User: The target is aminoacrylate peracid reductase RutC: MPKEYINPAGVPRSPYFTRILSITKPSKLIYIAGQVPTDENSRPIHVGDIRAQFRAILDALTVQLKAVGASWDDVVFRRVYAIDVSAYVERCLRDETFPIPWSRDRPSPSTLIGVTALANPDFLIELEIAAVTAD

The starting nanobody is: QLQLVETGGGLVKPGGSLRLSCVVSGFNIYYDSMAWVRQAPGKELEWVSSIGDGERKIYYEDSVKGRFTISTDNAKNTLYLQMSSLKPEDTAVYYCARIKYSSRRPYYDHWGQGTQVTVSS

Modelled complex:
């Protein structure tokens, strides 16, 4: 299952995502529902704290990846929905003390979208991922 | 490219201590489960210790309990094995490995090159 990370000439590069990820003959396509920062009873947690909310999201997605035999290096697309895009970028993405789970050398393609609301007003951020494995 | 590099092996007398390090690149160890596995001369691979779930799940093989401590430094993306009260029976090549889960059967999908630990008078 070849994976090709491509940043073509003539399109600006970014340190936060790769422009194109091309996958040949994937065996298993994995789509994971958008994750919001909740406890085991679906209640909002870390209200007002985008770093802690994003941390909880990443922990929950790690559990879901493990459940399907995948890890963060199998993630092929990330979509981030944030109430305050600047807060996400400054406190989570660009802050090197924040432990992101994906490669800084070969990050997957990603879309970052500012939204006026998420399903609960206490959610500052939501993350949707897709993964691909050989089996 | 995923890479695991062990260091810290050496020659030590019985009762001595060593700390093994495993520097990881290509993935963030905080989000994965890791193990130390050893192989004594002429013997099969033997699991020593594992760590996962953000250091909430730590396990040891019975013969090393109380003498070895597994830990991580997430800022350095580094796995450690602190070994104390070393015995000649601990002589082995020590490997760090990543544990990958598939349904209900874990396996090691990436290995380091190993570091030699020799406990001798």
């Amino acid at each position: 299952m070849p994976k090709e990370y491509i940043n073509p000439a003539g399109v600006p590069r970014s340190p936060y995502f790769t422009r194109i990820l091309s996958i040949t003959k994937p065996s298993k396509l994995i789509y994971i529902a958008g994750q919001v920062p909740t406890d085991e009873n679906s209640r909002p947690i870390h209200v007002g704290d985008i770093r802690a909310q994003f941390r909880a999201i990443l922990d929950a997605l790690t559990v879901q990846l493990k459940a399907v035999g995948a890890s963060w290096d199998d993630v092929v697309f990330r979509r981030v929905y944030a109430i305050d895009v600047s807060a996400y970028v400054e406190r989570c993405l660009r802050d090197e003390t924040f432990p992101i789970p994906w490669s800084r050398d070969r990050p997957s393609p990603s879309t970052l979208i500012g939204v006026t609301a998420l399903a609960n007003p206490d959610f500052l951020i939501e993350l949707e991922i897709a993964a691909v494995t050989a089996d | 490219q995923l890479q695991l590099v062990e260091t810290g092996g050496g020659l030590v007398k019985p009762g001595g201590s060593l700390r093994l390090s495993c520097v990881v690149s290509g993935f963030n160890i905080y989000y994965d489960s890791m193990a130390w596995v050893r192989q004594a001369p002429g013997k099969e691979l033997e699991w020593v210790s594992s760590i996962g779930d953000g250091e909430r799940k730590i396990y040891y093989e019975d013969s090393v309990k109380g003498r070895f401590t597994i830990s991580t430094d997430n800022a350095k993306n580094t796995l450690y094995l602190q070994m104390s009260s070393l015995k000649p029976e601990d002589t082995a090549v020590y490997y760090c490995a990543r544990i990958k889960y598939s349904s209900r059967r874990p396996y090691y999908d990436h290995w380091g090159q190993g570091t030699q630990v020799t406990v001798s008078s």

Model: Every structure and binding effect here is a computed prediction, presumably reasonable but not measured.

User: Binder G54 in CDR2 has no contacts to assign, since the starting design lacks a reliable pose. Is binding preserved, improved or reduced following G54->L?

Model: Improved, by prediction, so this variant becomes the incumbent. L54 rests against target D59 and T62 on a helix. Leucine probably supplies nonpolar surface, absent in glycine, to cover their side-chain carbons.

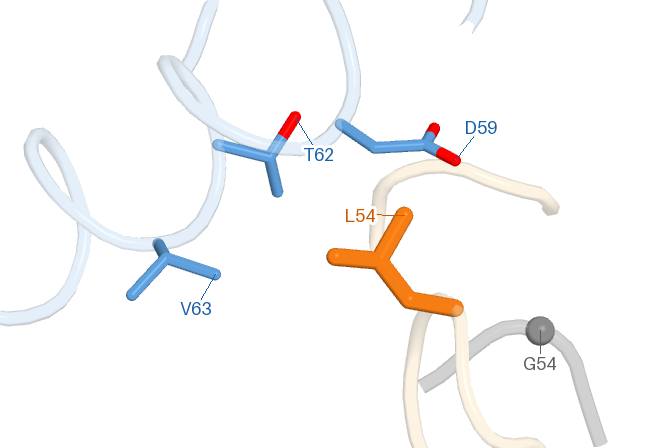
G54->L beside target D59, T62 and V63, with the old residue gray, the new one orange and the target's residues blue. Dashes in these pictures mark polar contacts in a single prediction; the discussion ignores those that don't recur across predictions.

User: In CDR1, G26 grazes target S103, while Y31 nestles among target L58, T62, W72, I100 and P101 and hydrogen-bonds to the P99 backbone. In CDR2, D53 forms a salt bridge with target K66. In which direction do G26->H, Y31->A and D53->W together push binding?

Model: Sharply downward in the prediction, with no dependable pose left. Losing both the aromatic ring and the salt bridge is a plausible cause, though the three effects cannot be separated.

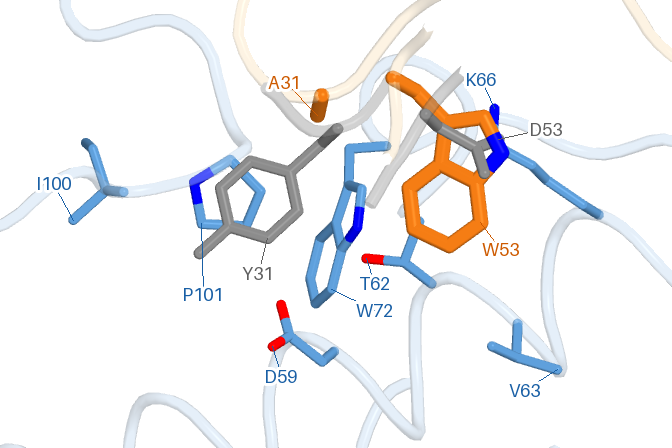
Y31->A and D53->W near target T62, K66, W72 and I100.

User: Should Y31->E alone, replacing that ring beside target L58 and W72, go into affinity maturation?

Model: No; it is predicted to undermine binding severely. The nanobody has no clear placement, probably because glutamate brings a charge into a largely nonpolar patch.

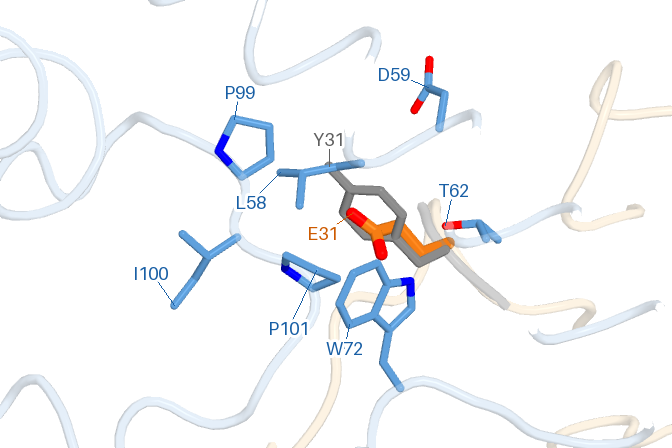
Y31->E overlaid on the earlier pose, near target L58, W72 and P99.

User: N28 in CDR1 hydrogen-bonds to the target's I100 backbone, Y31 occupies that patch, and Y101 in CDR3 leans on target K66. Briefly, what is the expected effect of N28->S, Y31->R and Y101->H?

Model: They are expected to diminish binding greatly, and no convincing pose emerges. Arginine may be a poor substitute for the Y31 ring, but this variant does not isolate it.

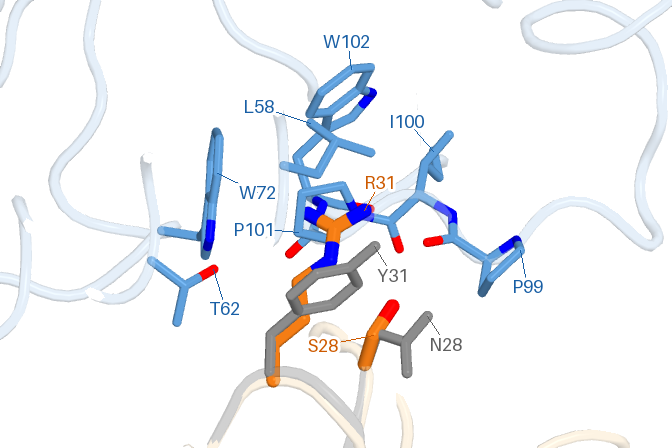
Y31->R and N28->S overlaid on the earlier pose, near target W72, P99 and I100.

User: Y31->D replaces the tyrosine that bonds to the target's P99 backbone. Would this variant be preferred over the incumbent?

Model: No, the incumbent is predicted to bind far better. The variant's position is unresolved; aspartate is charged and probably too short to span the tyrosine's contacts.

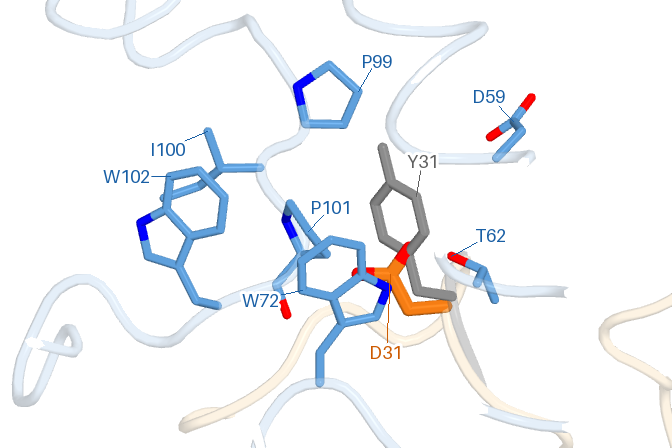
Y31->D overlaid on the earlier pose, near target T62, W72 and P99.

User: Binder L54 lies against target D59 and T62. What happens to affinity with L54->N?

Model: Predicted affinity falls, and the pose becomes uncertain. Asparagine is close to leucine in size, which suggests that nonpolar character matters here beyond simply filling space.

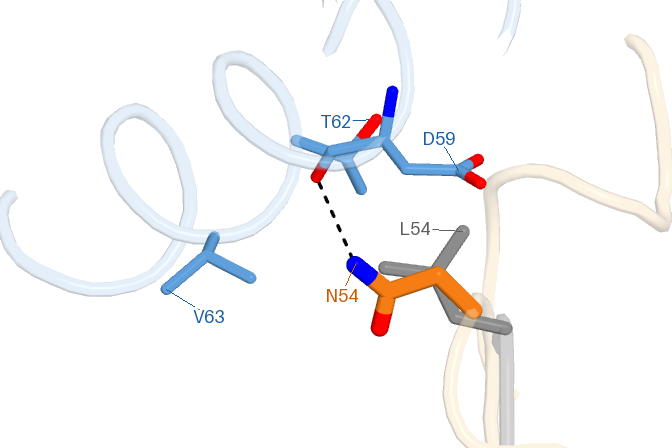
L54->N beside target D59, T62 and V63.

User: Y31->I puts a nonpolar side chain where tyrosine meets target L58, W72 and I100. Is binding preserved, improved or reduced?

Model: Greatly reduced in the prediction, without a trustworthy pose. Hydrophobicity alone seems insufficient, since isoleucine lacks tyrosine's reach, flat ring and hydrogen-bonding hydroxyl.

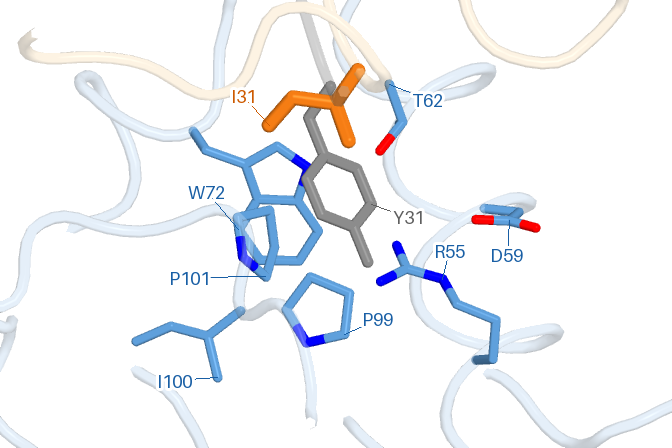
Y31->I near target T62, W72, P99 and I100.

User: Binder D53 pairs with target K66. In which direction does D53->E push binding?

Model: Upward, as modelled, and E53 joins L54 in the incumbent. It keeps the salt bridge and also presses against target T62 and K66. The extra methylene probably lets it lie along the helix while still pairing its charge.

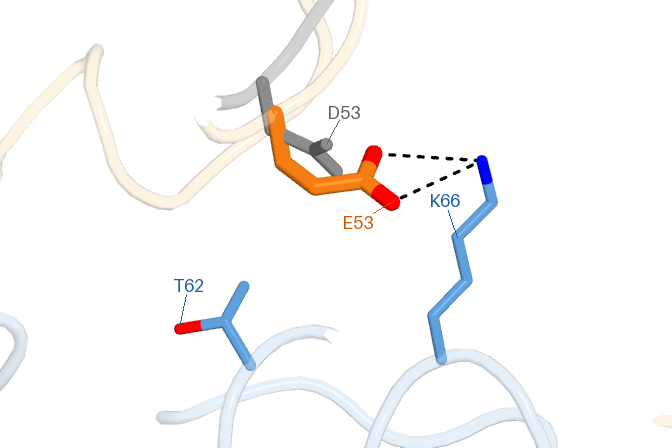
D53->E beside target T62 and K66.

User: Binder Y101 also contacts target K66. Should Y101->H by itself go into affinity maturation?

Model: It is optional; predicted binding is about the same, so Y101 stays. Histidine still rests on K66, suggesting that either ring can serve.

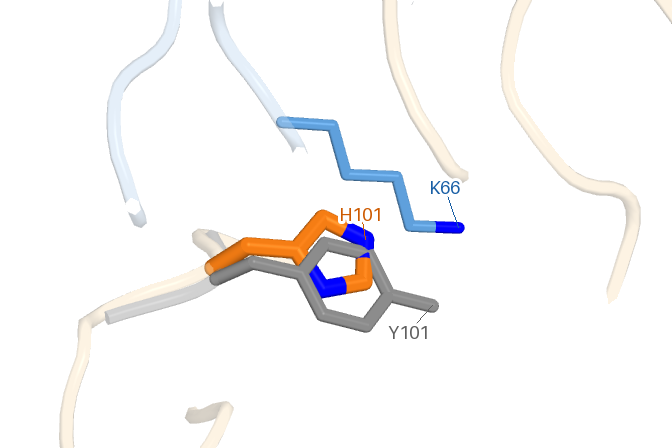
Y101->H beside target K66.

User: D32 in CDR1 only brushes target S71. What effect is expected from D32->F?

Model: It is expected to enhance binding greatly, and F32 is carried forward. The ring sits against target S71, W72 and D73, where a loop meets a helix. The gain probably reflects added packing, and perhaps removal of a negative charge near D73.

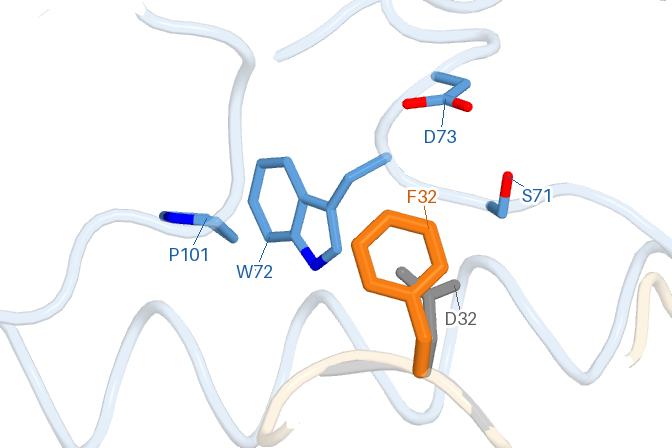
D32->F near target S71, W72, D73 and P101.

User: R104 in CDR3 makes glancing contact with target D135. Would the R104->K variant be preferred over the incumbent?

Model: No; neither is predicted to bind better, and R104 remains. Lysine finds no lasting target contact, but there was apparently little to lose.

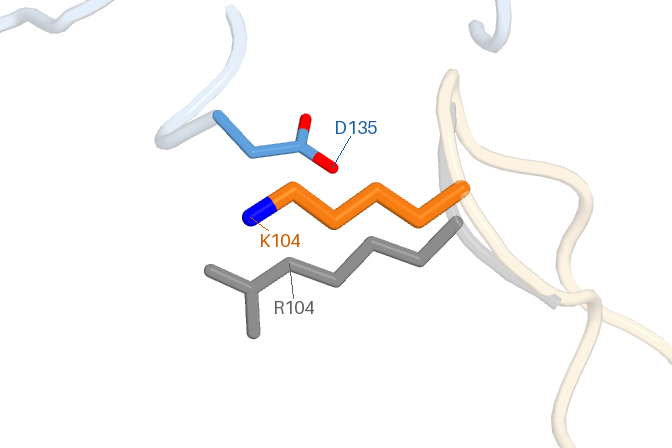
R104->K near target D135.

User: Binder N28 hydrogen-bonds to the backbone of target I100, in a loop. What happens to affinity with N28->T?

Model: Computed affinity holds steady, so the incumbent stands. Threonine also bonds to that backbone, its hydroxyl presumably standing in for the amide.

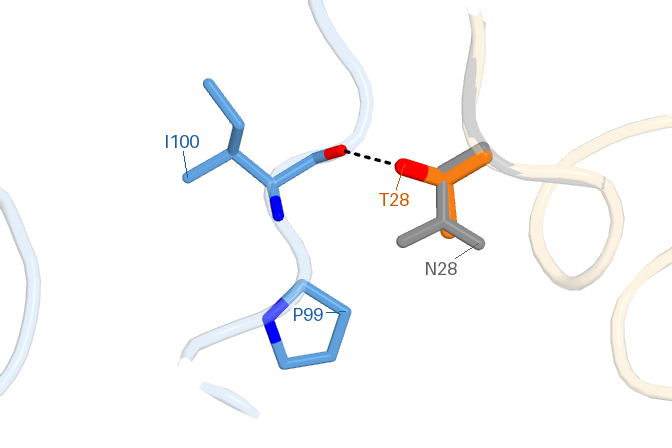
N28->T beside target P99 and I100.

User: I29 in CDR1 and I58 in CDR2 have no consistent target contact, and R104 skims target D135. Is binding preserved, improved or reduced following I29->L, I58->T and R104->K?

Model: Preserved, by prediction, and none is adopted. L29 and T58 still do not engage the target steadily, and K104 just reaches D135, which likely explains the lack of change.

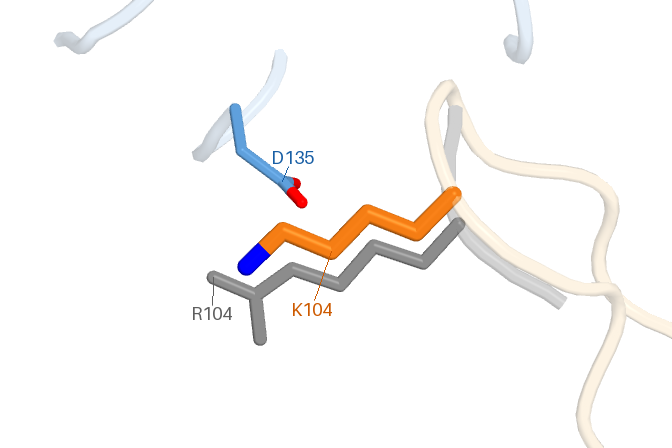
R104->K, one of the three substitutions, near target D135.

User: Binder F32 covers target S71, W72 and D73, G52 in CDR2 has no stable target partner, and E53 lies on target T62 and pairs with K66. Which way do F32->D, G52->S and E53->D push binding?

Model: Steeply downward, as computed. D32 merely grazes S71 and S52 makes no steady contact, while D53 keeps T62 and the salt bridge but loses packing against K66. Undoing two earlier gains probably accounts for the drop, though their shares are unknown.

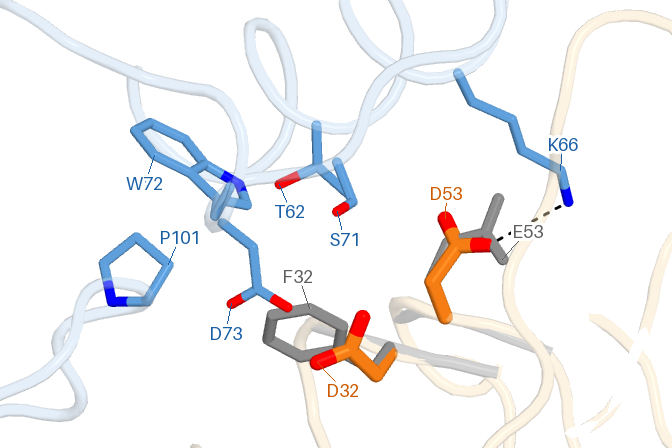
E53->D and F32->D near target T62, K66, S71, W72 and D73.

User: Binder N28 bonds to the target's I100 backbone, G52 lacks a regular contact, and S102 in CDR3 lightly touches target G69. Should N28->T, G52->S and S102->T go into affinity maturation together?

Model: Yes; the set is predicted to boost binding, and all three enter the incumbent. T28 keeps the hydrogen bond, S52 gains no steady partner, and T102 still only brushes G69. These contacts do not explain the gain, and no single substitution can be credited.

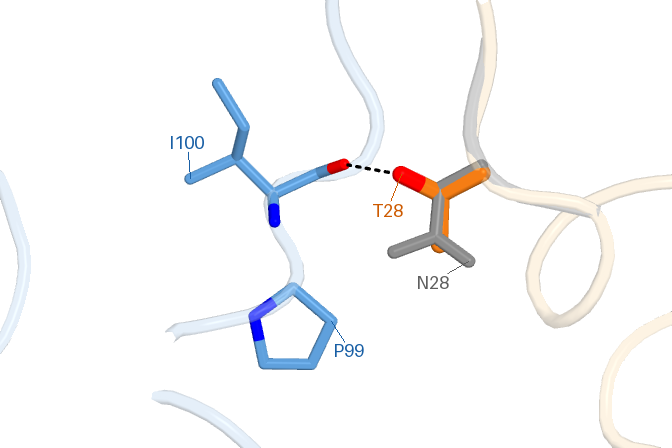
N28->T, one of the three substitutions, beside target P99 and I100.

User: In this incumbent, R104 still hardly meets target D135. What is the expected effect of R104->K here?

Model: Essentially no effect on binding is expected, so R104 is kept. K104 grazes D135 too, and binder S103 gains a hydrogen bond to that residue without evident benefit.

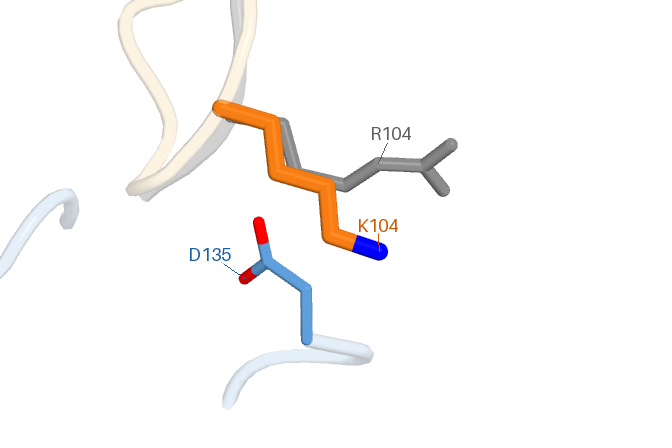
R104->K beside target D135.

User: Binder L54 sits on target D59 and T62. Would the L54->R variant be preferred over the incumbent?

Model: No, the incumbent is predicted to bind far better, and the variant has no credible pose. Although arginine could in principle pair with D59, this spot seems to suit a compact nonpolar side chain, consistent with the glycine and asparagine results.

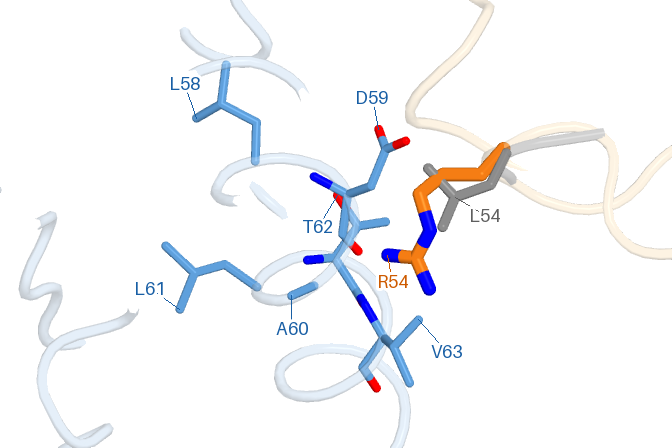
L54->R overlaid on the earlier pose, near target D59, T62 and V63.

User: Which design is best overall?

Model: The incumbent carrying N28->T, D32->F, G52->S, D53->E, G54->L and S102->T, which has a confidently modelled interface and is predicted to bind far better than the start: QLQLVETGGGLVKPGGSLRLSCVVSGFTIYYFSMAWVRQAPGKELEWVSSISELERKIYYEDSVKGRFTISTDNAKNTLYLQMSSLKPEDTAVYYCARIKYTSRRPYYDHWGQGTQVTVSS

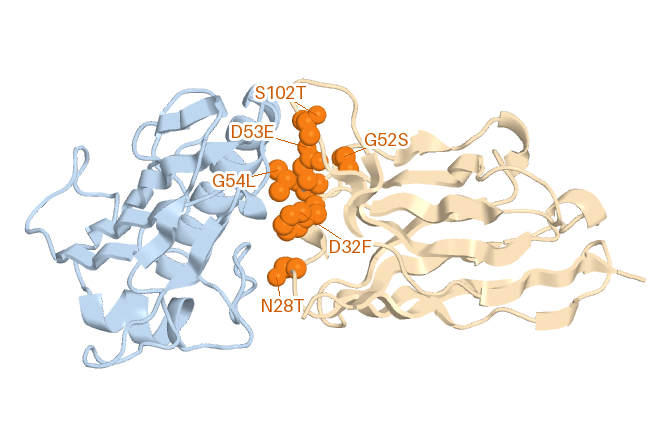
The final complex, with the target pale blue, the binder pale orange and side chains that differ from the start as orange spheres.

User: What does this target want from a binder?

Model: The predictions favor aromatic residues in CDR1: tyrosine at 31 to fill the patch around target L58, W72, I100 and P101 and bond to the P99 backbone, and phenylalanine at 32 against target S71 and D73. In CDR2, they favor glutamate at 53 to pair with target K66 and leucine at 54 on target D59 and T62. Position 28 accepts asparagine or threonine for its hydrogen bond, 101 accepts tyrosine or histidine, and 104 accepts arginine or lysine. S52 and T102 are supported only together with T28.

Other modelled contacts are untested by substitution. Binder Y30 meets target R55 and D59, binder R98 and K100 form salt bridges with target D73 and D74 respectively, and binder D109 sits near the like-charged target D73, a possible liability.

The predictions argue against charged or aliphatic replacements for Y31, against glycine, asparagine or arginine at 54, and against returning to aspartate at 32 or 53.